# Substitutions in a minibinder against a Marinobacter nucleotidyltransferase domain-containing protein

Target sequence: MNFGHIIKKMKTEIESCLSGKSNLLAVYGFGSFFRGSNSYSDIDLLVVCRDNSDDALELYYHVLRNLHFKEISTDVPIDITFLSLSEFESQPLRDMAELVPLWRHQ

Starting binder: MKEIKFTKKEREKLKEKIKQFSSAIINFYNNEGKGLPPEEVYEKMDELKKKYRNDIFDYLKEIEKKQ

A model of the two together, with the target as the first chain:
């Protein structure tokens, strides 16, 4: 119900799922859900990795099997966009200016 | 996490499909999505995402059936 509370719980779920992945630098939310729309059809995540992600398959499958947001219907798919750090820094993407930080490697 | 074993061919094909998804998103924002109202960008992106997501999921289902 409270959007800020839901985001806080999602950050916790992401940390639990993804902690310890050394190639993983950051996760952002984007798209209609993270803009607060009630009419979202998926959950959009942007995943930034240190380099050309040979881990992308393993991470994608890991997320598919293990990441579940308790506040979101299981029928809503999670869409993952992968960028290397170099790509993330160089890509002037329209929606990326409205990225919601969800997780960051320390 | 459950262990599933991908063959070398399956690994390469899945990596290509995941890259195709990311590349399509990037290309849309850099080209077709320029100058459009945000709401229109989202709608067109939703159709694009479904296409590439389904391609990945369909292939994963085929691999899982073989296990």
């Amino acid at each position: 119900m409270n959007f800020g509370h839901i985001i806080k719980k999602m950050k916790t779920e992401i940390e639990s799922c993804l902690s310890g992945k050394s190639n993983l630098l950051a996760v952002y939310g984007f798209g209609s859900f993270f803009r607060g729309s009630n009419s979202y059809s998926d959950i959009d995540l942007l995943v930034v990795c240190r380099d050309n992600s040979d881990d992308a398959l393993e991470l994608y499958y890991h997320v598919l099997r293990n990441l579940h947001f308790k506040e979101i219907s299981t029928d809503v798919p999670i869409d993952i966009t992968f960028l290397s750090l170099s790509e993330f820094e160089s890509q002037p993407l329209r929606d990326m200016a409205e990225l919601v930080p969800l997780w960051r490697h320390q | 996490m459950k262990e599933i074993k991908f063959t070398k061919k399956e690994r390469e094909k899945l990596k290509e499909k995941i890259k195709q998804f990311s590349s399509a998103i990037i290309n849309f924002y850099n080209n077709e999505g320029k100058g459009l109202p945000p709401e229109e960008v989202y709608e067109k992106m939703d159709e694009l995402k479904k296409k590439y997501r389904n391609d990945i999921f369909d292939y994963l289902k085929e691999i899982e059936k073989k296990q």

All structures and binding effects here are computational predictions, not measurements.

## R11→L

The takeaway for R11→L is that predicted binding deteriorates sharply. In the binder's first helix, R11 lies against target L57 and forms a salt bridge with E58. Leucine is shorter and uncharged, which may be why the variant has no reliable docked position. The starting binder remains the working design.

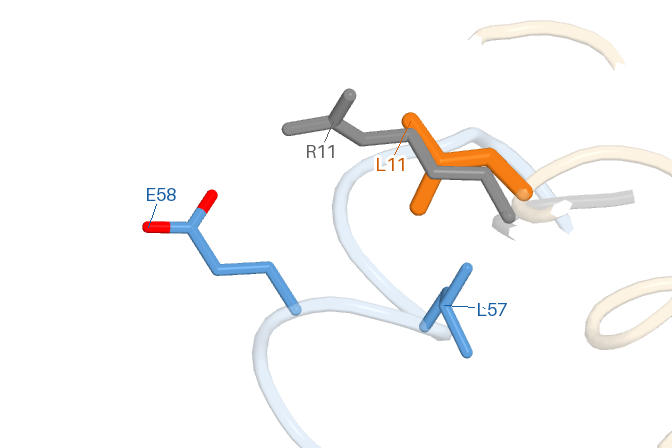
R11→L near target L57 and E58, with the old side chain gray, the new one orange and target residues blue. Here and below, any dashes link polar atoms that lie close in one sampled model; the description keeps to bonds found in a majority of the models.

## F6→V

With F6→V, predicted affinity worsens greatly. F6, in the binder's opening loop, rests on target L57 and Y61. Valine is probably too small to cover this hydrophobic patch, and no dependable complex emerges. F6 stays.

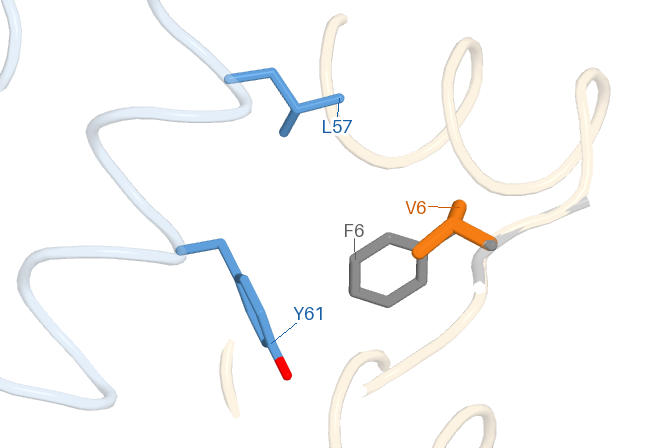
F6→V near target L57 and Y61.

## Y42→I

The modelled grip of the Y42→I variant loosens drastically. Y42, in the binder's second helix, leans against target S32 and R35. Isoleucine lacks the flat ring and hydroxyl that may suit this polar surface, and the variant cannot be placed with confidence. Y42 is kept.

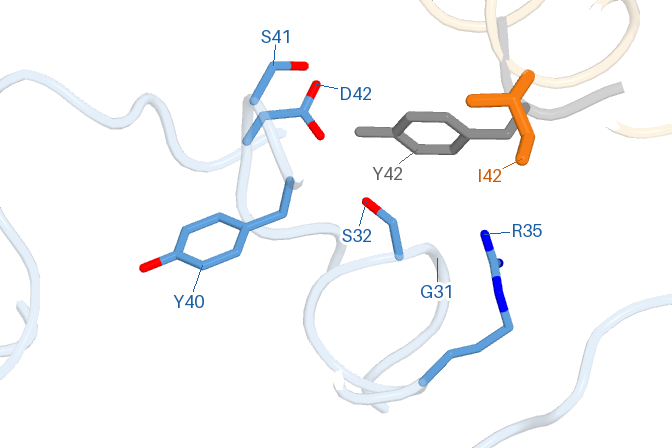
Y42→I beside target S32, R35 and neighboring residues.

## R11→H

With R11→H, the binder is predicted to bind far less avidly. Histidine is polar but short and mostly neutral, so it likely cannot replace arginine's reach across target L57 to E58. The docking is again uncertain, and R11 stays.

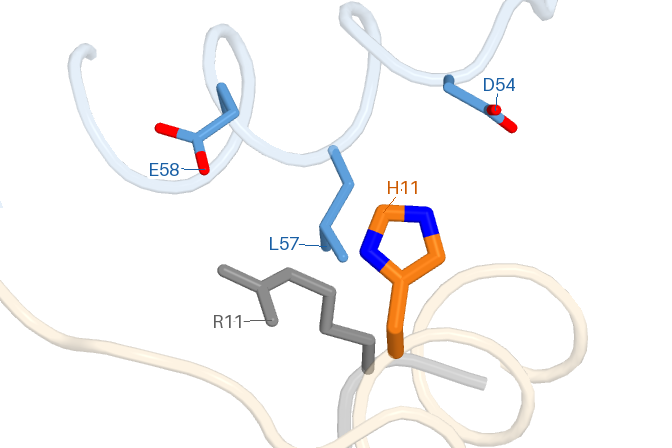
R11→H near target D54, L57 and E58.

## M1→H

If M1→H is introduced, binding is expected to stay about the same. The binder's first residue only grazes target N66, and histidine makes no lasting contact, so little seems to be at stake. The working design keeps M1.

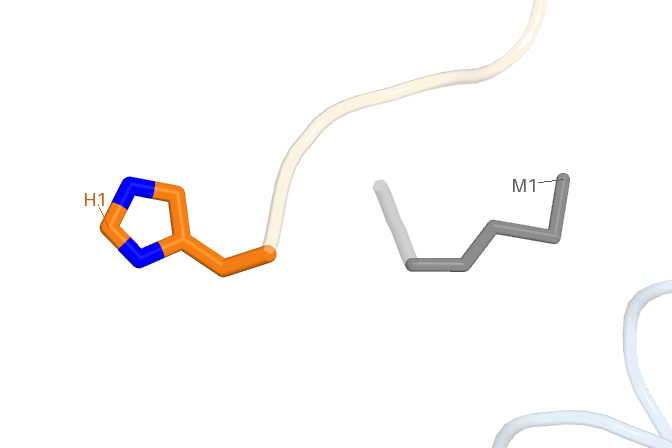
M1→H, with the old binder laid onto the new pose and no target residue close enough to draw.

## I56→M

For I56→M, computed binding deteriorates severely. I56, in the binder's second helix, sits against target Y60. Methionine is also hydrophobic, yet no trustworthy arrangement results. Isoleucine's stiffer, branched shape may matter, though the contacts do not settle this. I56 remains.

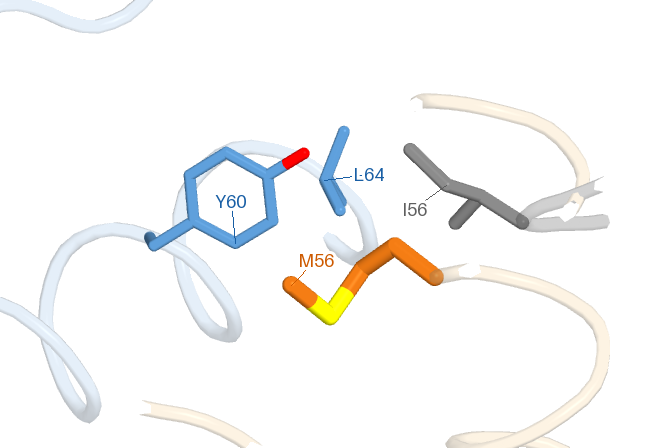
I56→M near target Y60 and L64.

## K15→V

Predicted affinity after K15→V is much worse. K15, in the binder's first helix, touches target L57, presumably through its long carbon chain. Valine is short and less suited to helices, and either trait could explain the lack of a credible complex. The substitution is dropped.

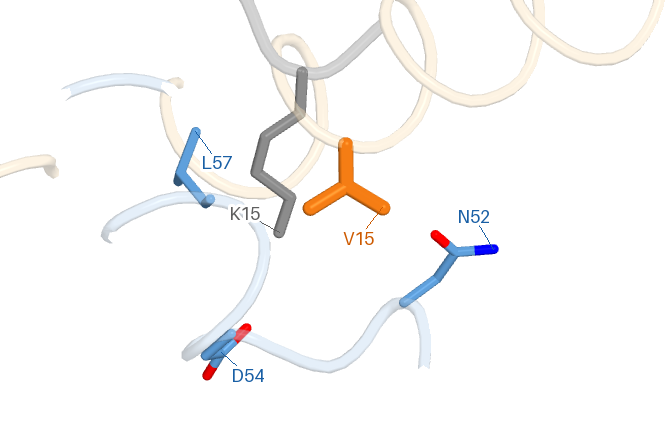
K15→V near target N52, D54 and L57.

## F21→K

The predicted grip of the F21→K variant tightens greatly. F21, in the binder's first helix, lies over D79 and I80 on a target strand. Lysine instead makes a salt bridge with D79 and a hydrogen bond to the I80 backbone. A positive amine plausibly suits these oxygens better than a nonpolar ring does.

Elsewhere, the backbone at binder K2 and I4 gains hydrogen bonds to target Y61, while binder D46 loses its bond to target S41. F21→K enters the working design.

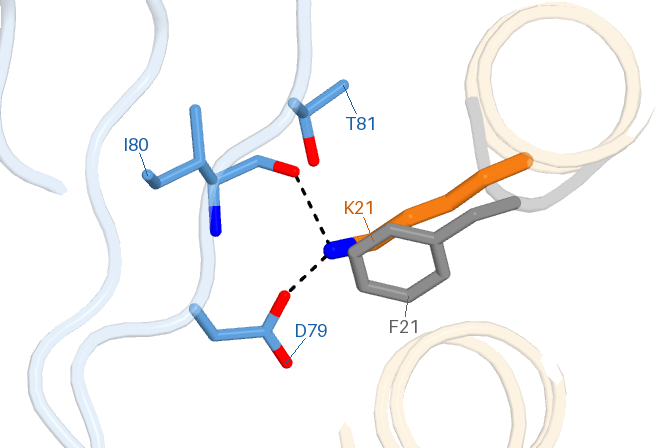
F21→K beside target D79, I80 and T81.

## K50→R

With K50→R, the modelled binder binds about as before. K50, in its second helix, only brushes target S41 and D79, and arginine finds no steady partner. Binder K49 loses its salt bridge with target D42 at no evident cost. Position 50 seems peripheral, and lysine stays.

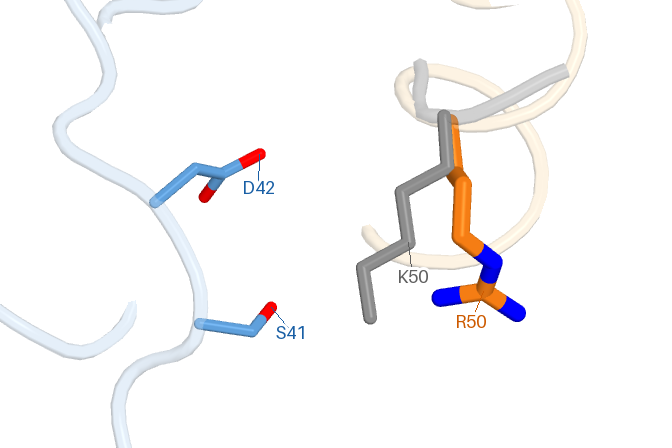
K50→R near target S41 and D42.

## K15→M

If K15→M is introduced, binding is predicted to improve. In the working design, K15 now pairs with target D54 as well as touching L57. Methionine gives up the salt bridge but keeps the L57 contact. Given the earlier valine result, a long, unbranched side chain appears more important here than charge.

Binder R11 gains a hydrogen bond to the target D54 backbone, and binder K19 gains one to target N52, while binder K2 and I4 lose their backbone bonds to target Y61. M15 is carried forward alongside K21.

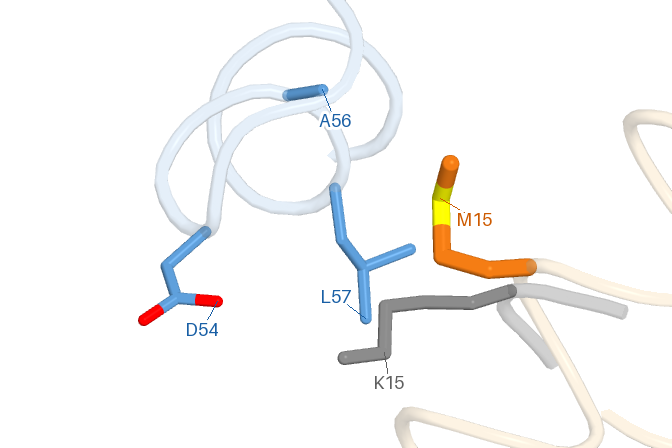
K15→M near target D54, A56 and L57.

## I18→W

The takeaway for I18→W is a steep decline in predicted binding. I18, in the binder's first helix, nestles against target Y60 and F82, and tryptophan touches the same rings. However, neighboring binder K19 loses its hydrogen bonds to target N52 and the F82 backbone, and its salt bridge with E87. The bulky ring may push the helix out of place. I18 stays.

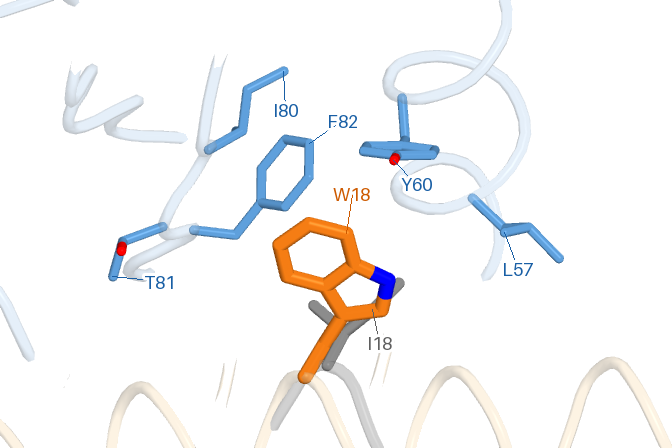
I18→W near target L57, Y60 and F82.

## K49→Y

With K49→Y, computed affinity worsens markedly. K49, in the binder's second helix, forms salt bridges with target D42 and D44 and lies against D79. Tyrosine trades these for contact with target F30, and binder R53 loses its salt bridge with target D79. This acidic patch seems to need a positive partner, so K49 is retained.

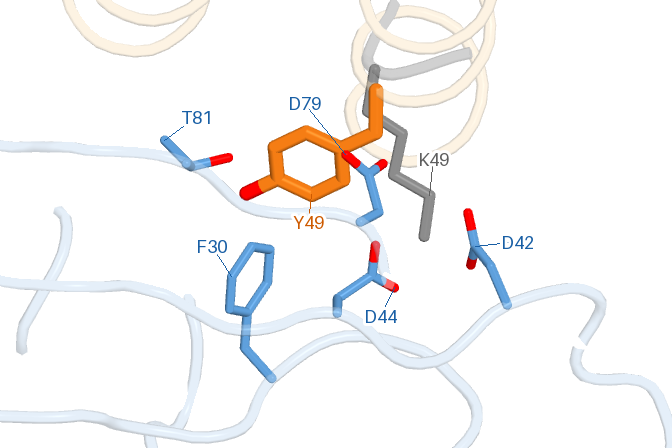
K49→Y near target F30, D42, D44 and D79.

## S22→L

The modelled grip of the S22→L variant tightens. S22, in the binder's first helix, hydrogen-bonds to the target F82 backbone. Leucine instead settles against target L83 and E87, and the added nonpolar contact probably outweighs the lost bond.

Contacts also shift elsewhere: binder M1 and K2 engage target N66, while binder I25 leaves target T81. L22 joins M15 and K21 in the working design.

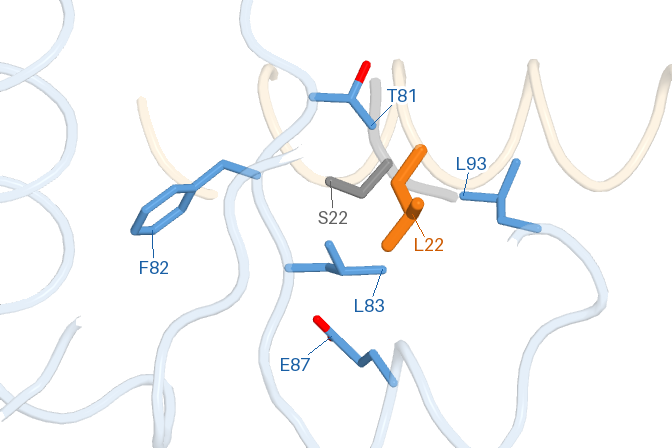
S22→L near target F82, L83 and E87.

## R11→K

With R11→K, the binder is expected to bind less avidly. Lysine preserves the contact with target L57 and the salt bridge with E58, but loses arginine's hydrogen bond to the D54 backbone. Some distant contacts also disappear, including binder Y42's bond to target E98. Length and charge seem to do only part of the job, with arginine's broader hydrogen-bonding tip adding the rest. R11 stays.

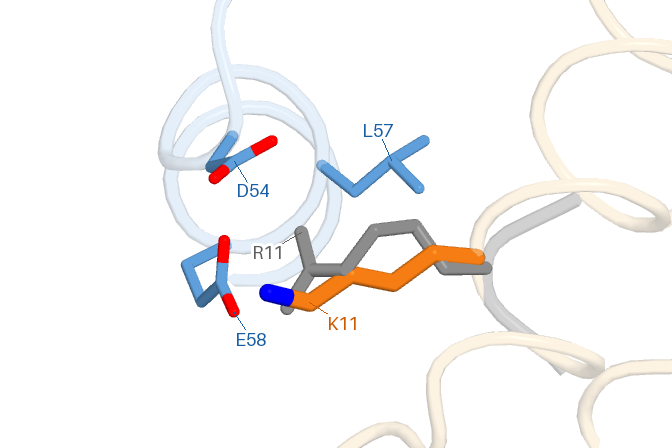
R11→K near target D54, L57 and E58.

## I18→S

If I18→S is introduced, predicted binding weakens dramatically. Serine hydrogen-bonds to the target F82 backbone but gives up isoleucine's packing against Y60 and F82. Together with the tryptophan result, this suggests that the site needs a medium-sized hydrophobic side chain. I18 is kept.

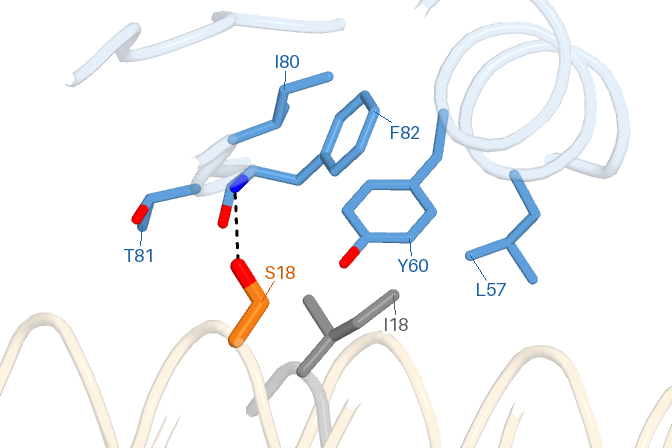
I18→S near target Y60, I80 and F82.

## L14→F

For L14→F, modelled binding deteriorates heavily. L14, in the binder's first helix, touches target L57, and phenylalanine extends that contact to A56, Y60 and F82. Meanwhile, binder M1 and K2 lose their packing against target H62, R65 and N66. The larger ring may alter how the binder sits, though the local contacts alone do not explain the decline. L14 remains.

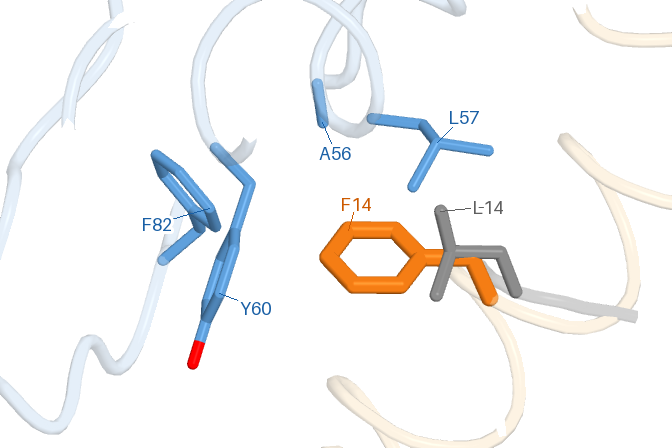
L14→F near target A56, L57, Y60 and F82.

## F6→I

Predicted affinity after F6→I is far worse. Binder F6 now spans target L57, E58 and Y61. Isoleucine, like valine, yields no convincing complex, suggesting that this patch needs the breadth of a ring as well as hydrophobicity. F6 stays.

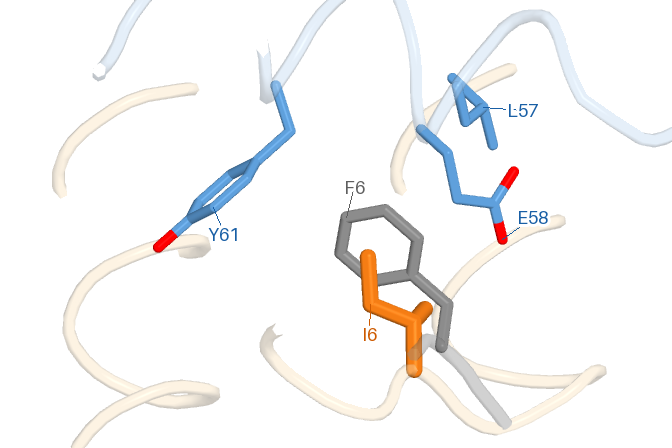
F6→I near target L57, E58 and Y61, with the variant laid onto the earlier design's pose.

## K21→L

The computed grip of the K21→L variant loosens sharply. Binder K21's salt bridge with target D79 and hydrogen bond to the I80 backbone vanish, and leucine makes no stable contact in return. Binder R53 pairs with target D79, apparently without compensating. As with the original phenylalanine, a nonpolar side chain seems ill suited here. K21 stays.

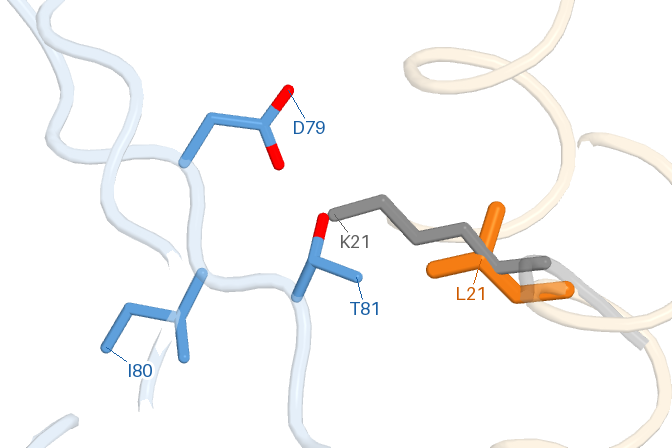
K21→L beside target D79, I80 and T81.

## The resulting design

The best design carries K15→M, F21→K and S22→L. Its interface is modelled with confidence, and it is predicted to bind far better than the starting binder.

Final binder: MKEIKFTKKEREKLMEKIKQKLSAIINFYNNEGKGLPPEEVYEKMDELKKKYRNDIFDYLKEIEKKQ

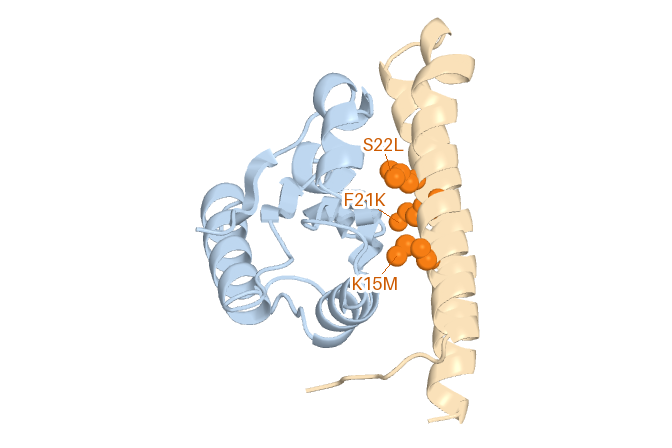
The final complex, with the target pale blue, the binder pale orange and side chains that differ from the start as orange spheres.

## What this target wants from a binder

The predictions favor closely fitted hydrophobic side chains around target L57, Y60, Y61 and F82. On the binder, that means an aromatic ring at position 6, leucine at 14, long and flexible methionine at 15, and isoleucine at 18. Leucine at 22 extends the packing to target L83. Binder Y42, against target R35, and I56 are also worth keeping, though each is compared with only one alternative.

At the target's acidic sites, the predictions favor long, positive side chains: binder R11 for target E58 and the D54 backbone, binder K21 for target D79 and the I80 backbone, and binder K49 for target D44. Binder positions 1 and 50 appear indifferent to the substitutions tried.

The changes to avoid, by these predictions, are removing the charge at binder positions 11, 21 or 49, shrinking 6, 15 or 18, and putting bulky rings at 14 or 18.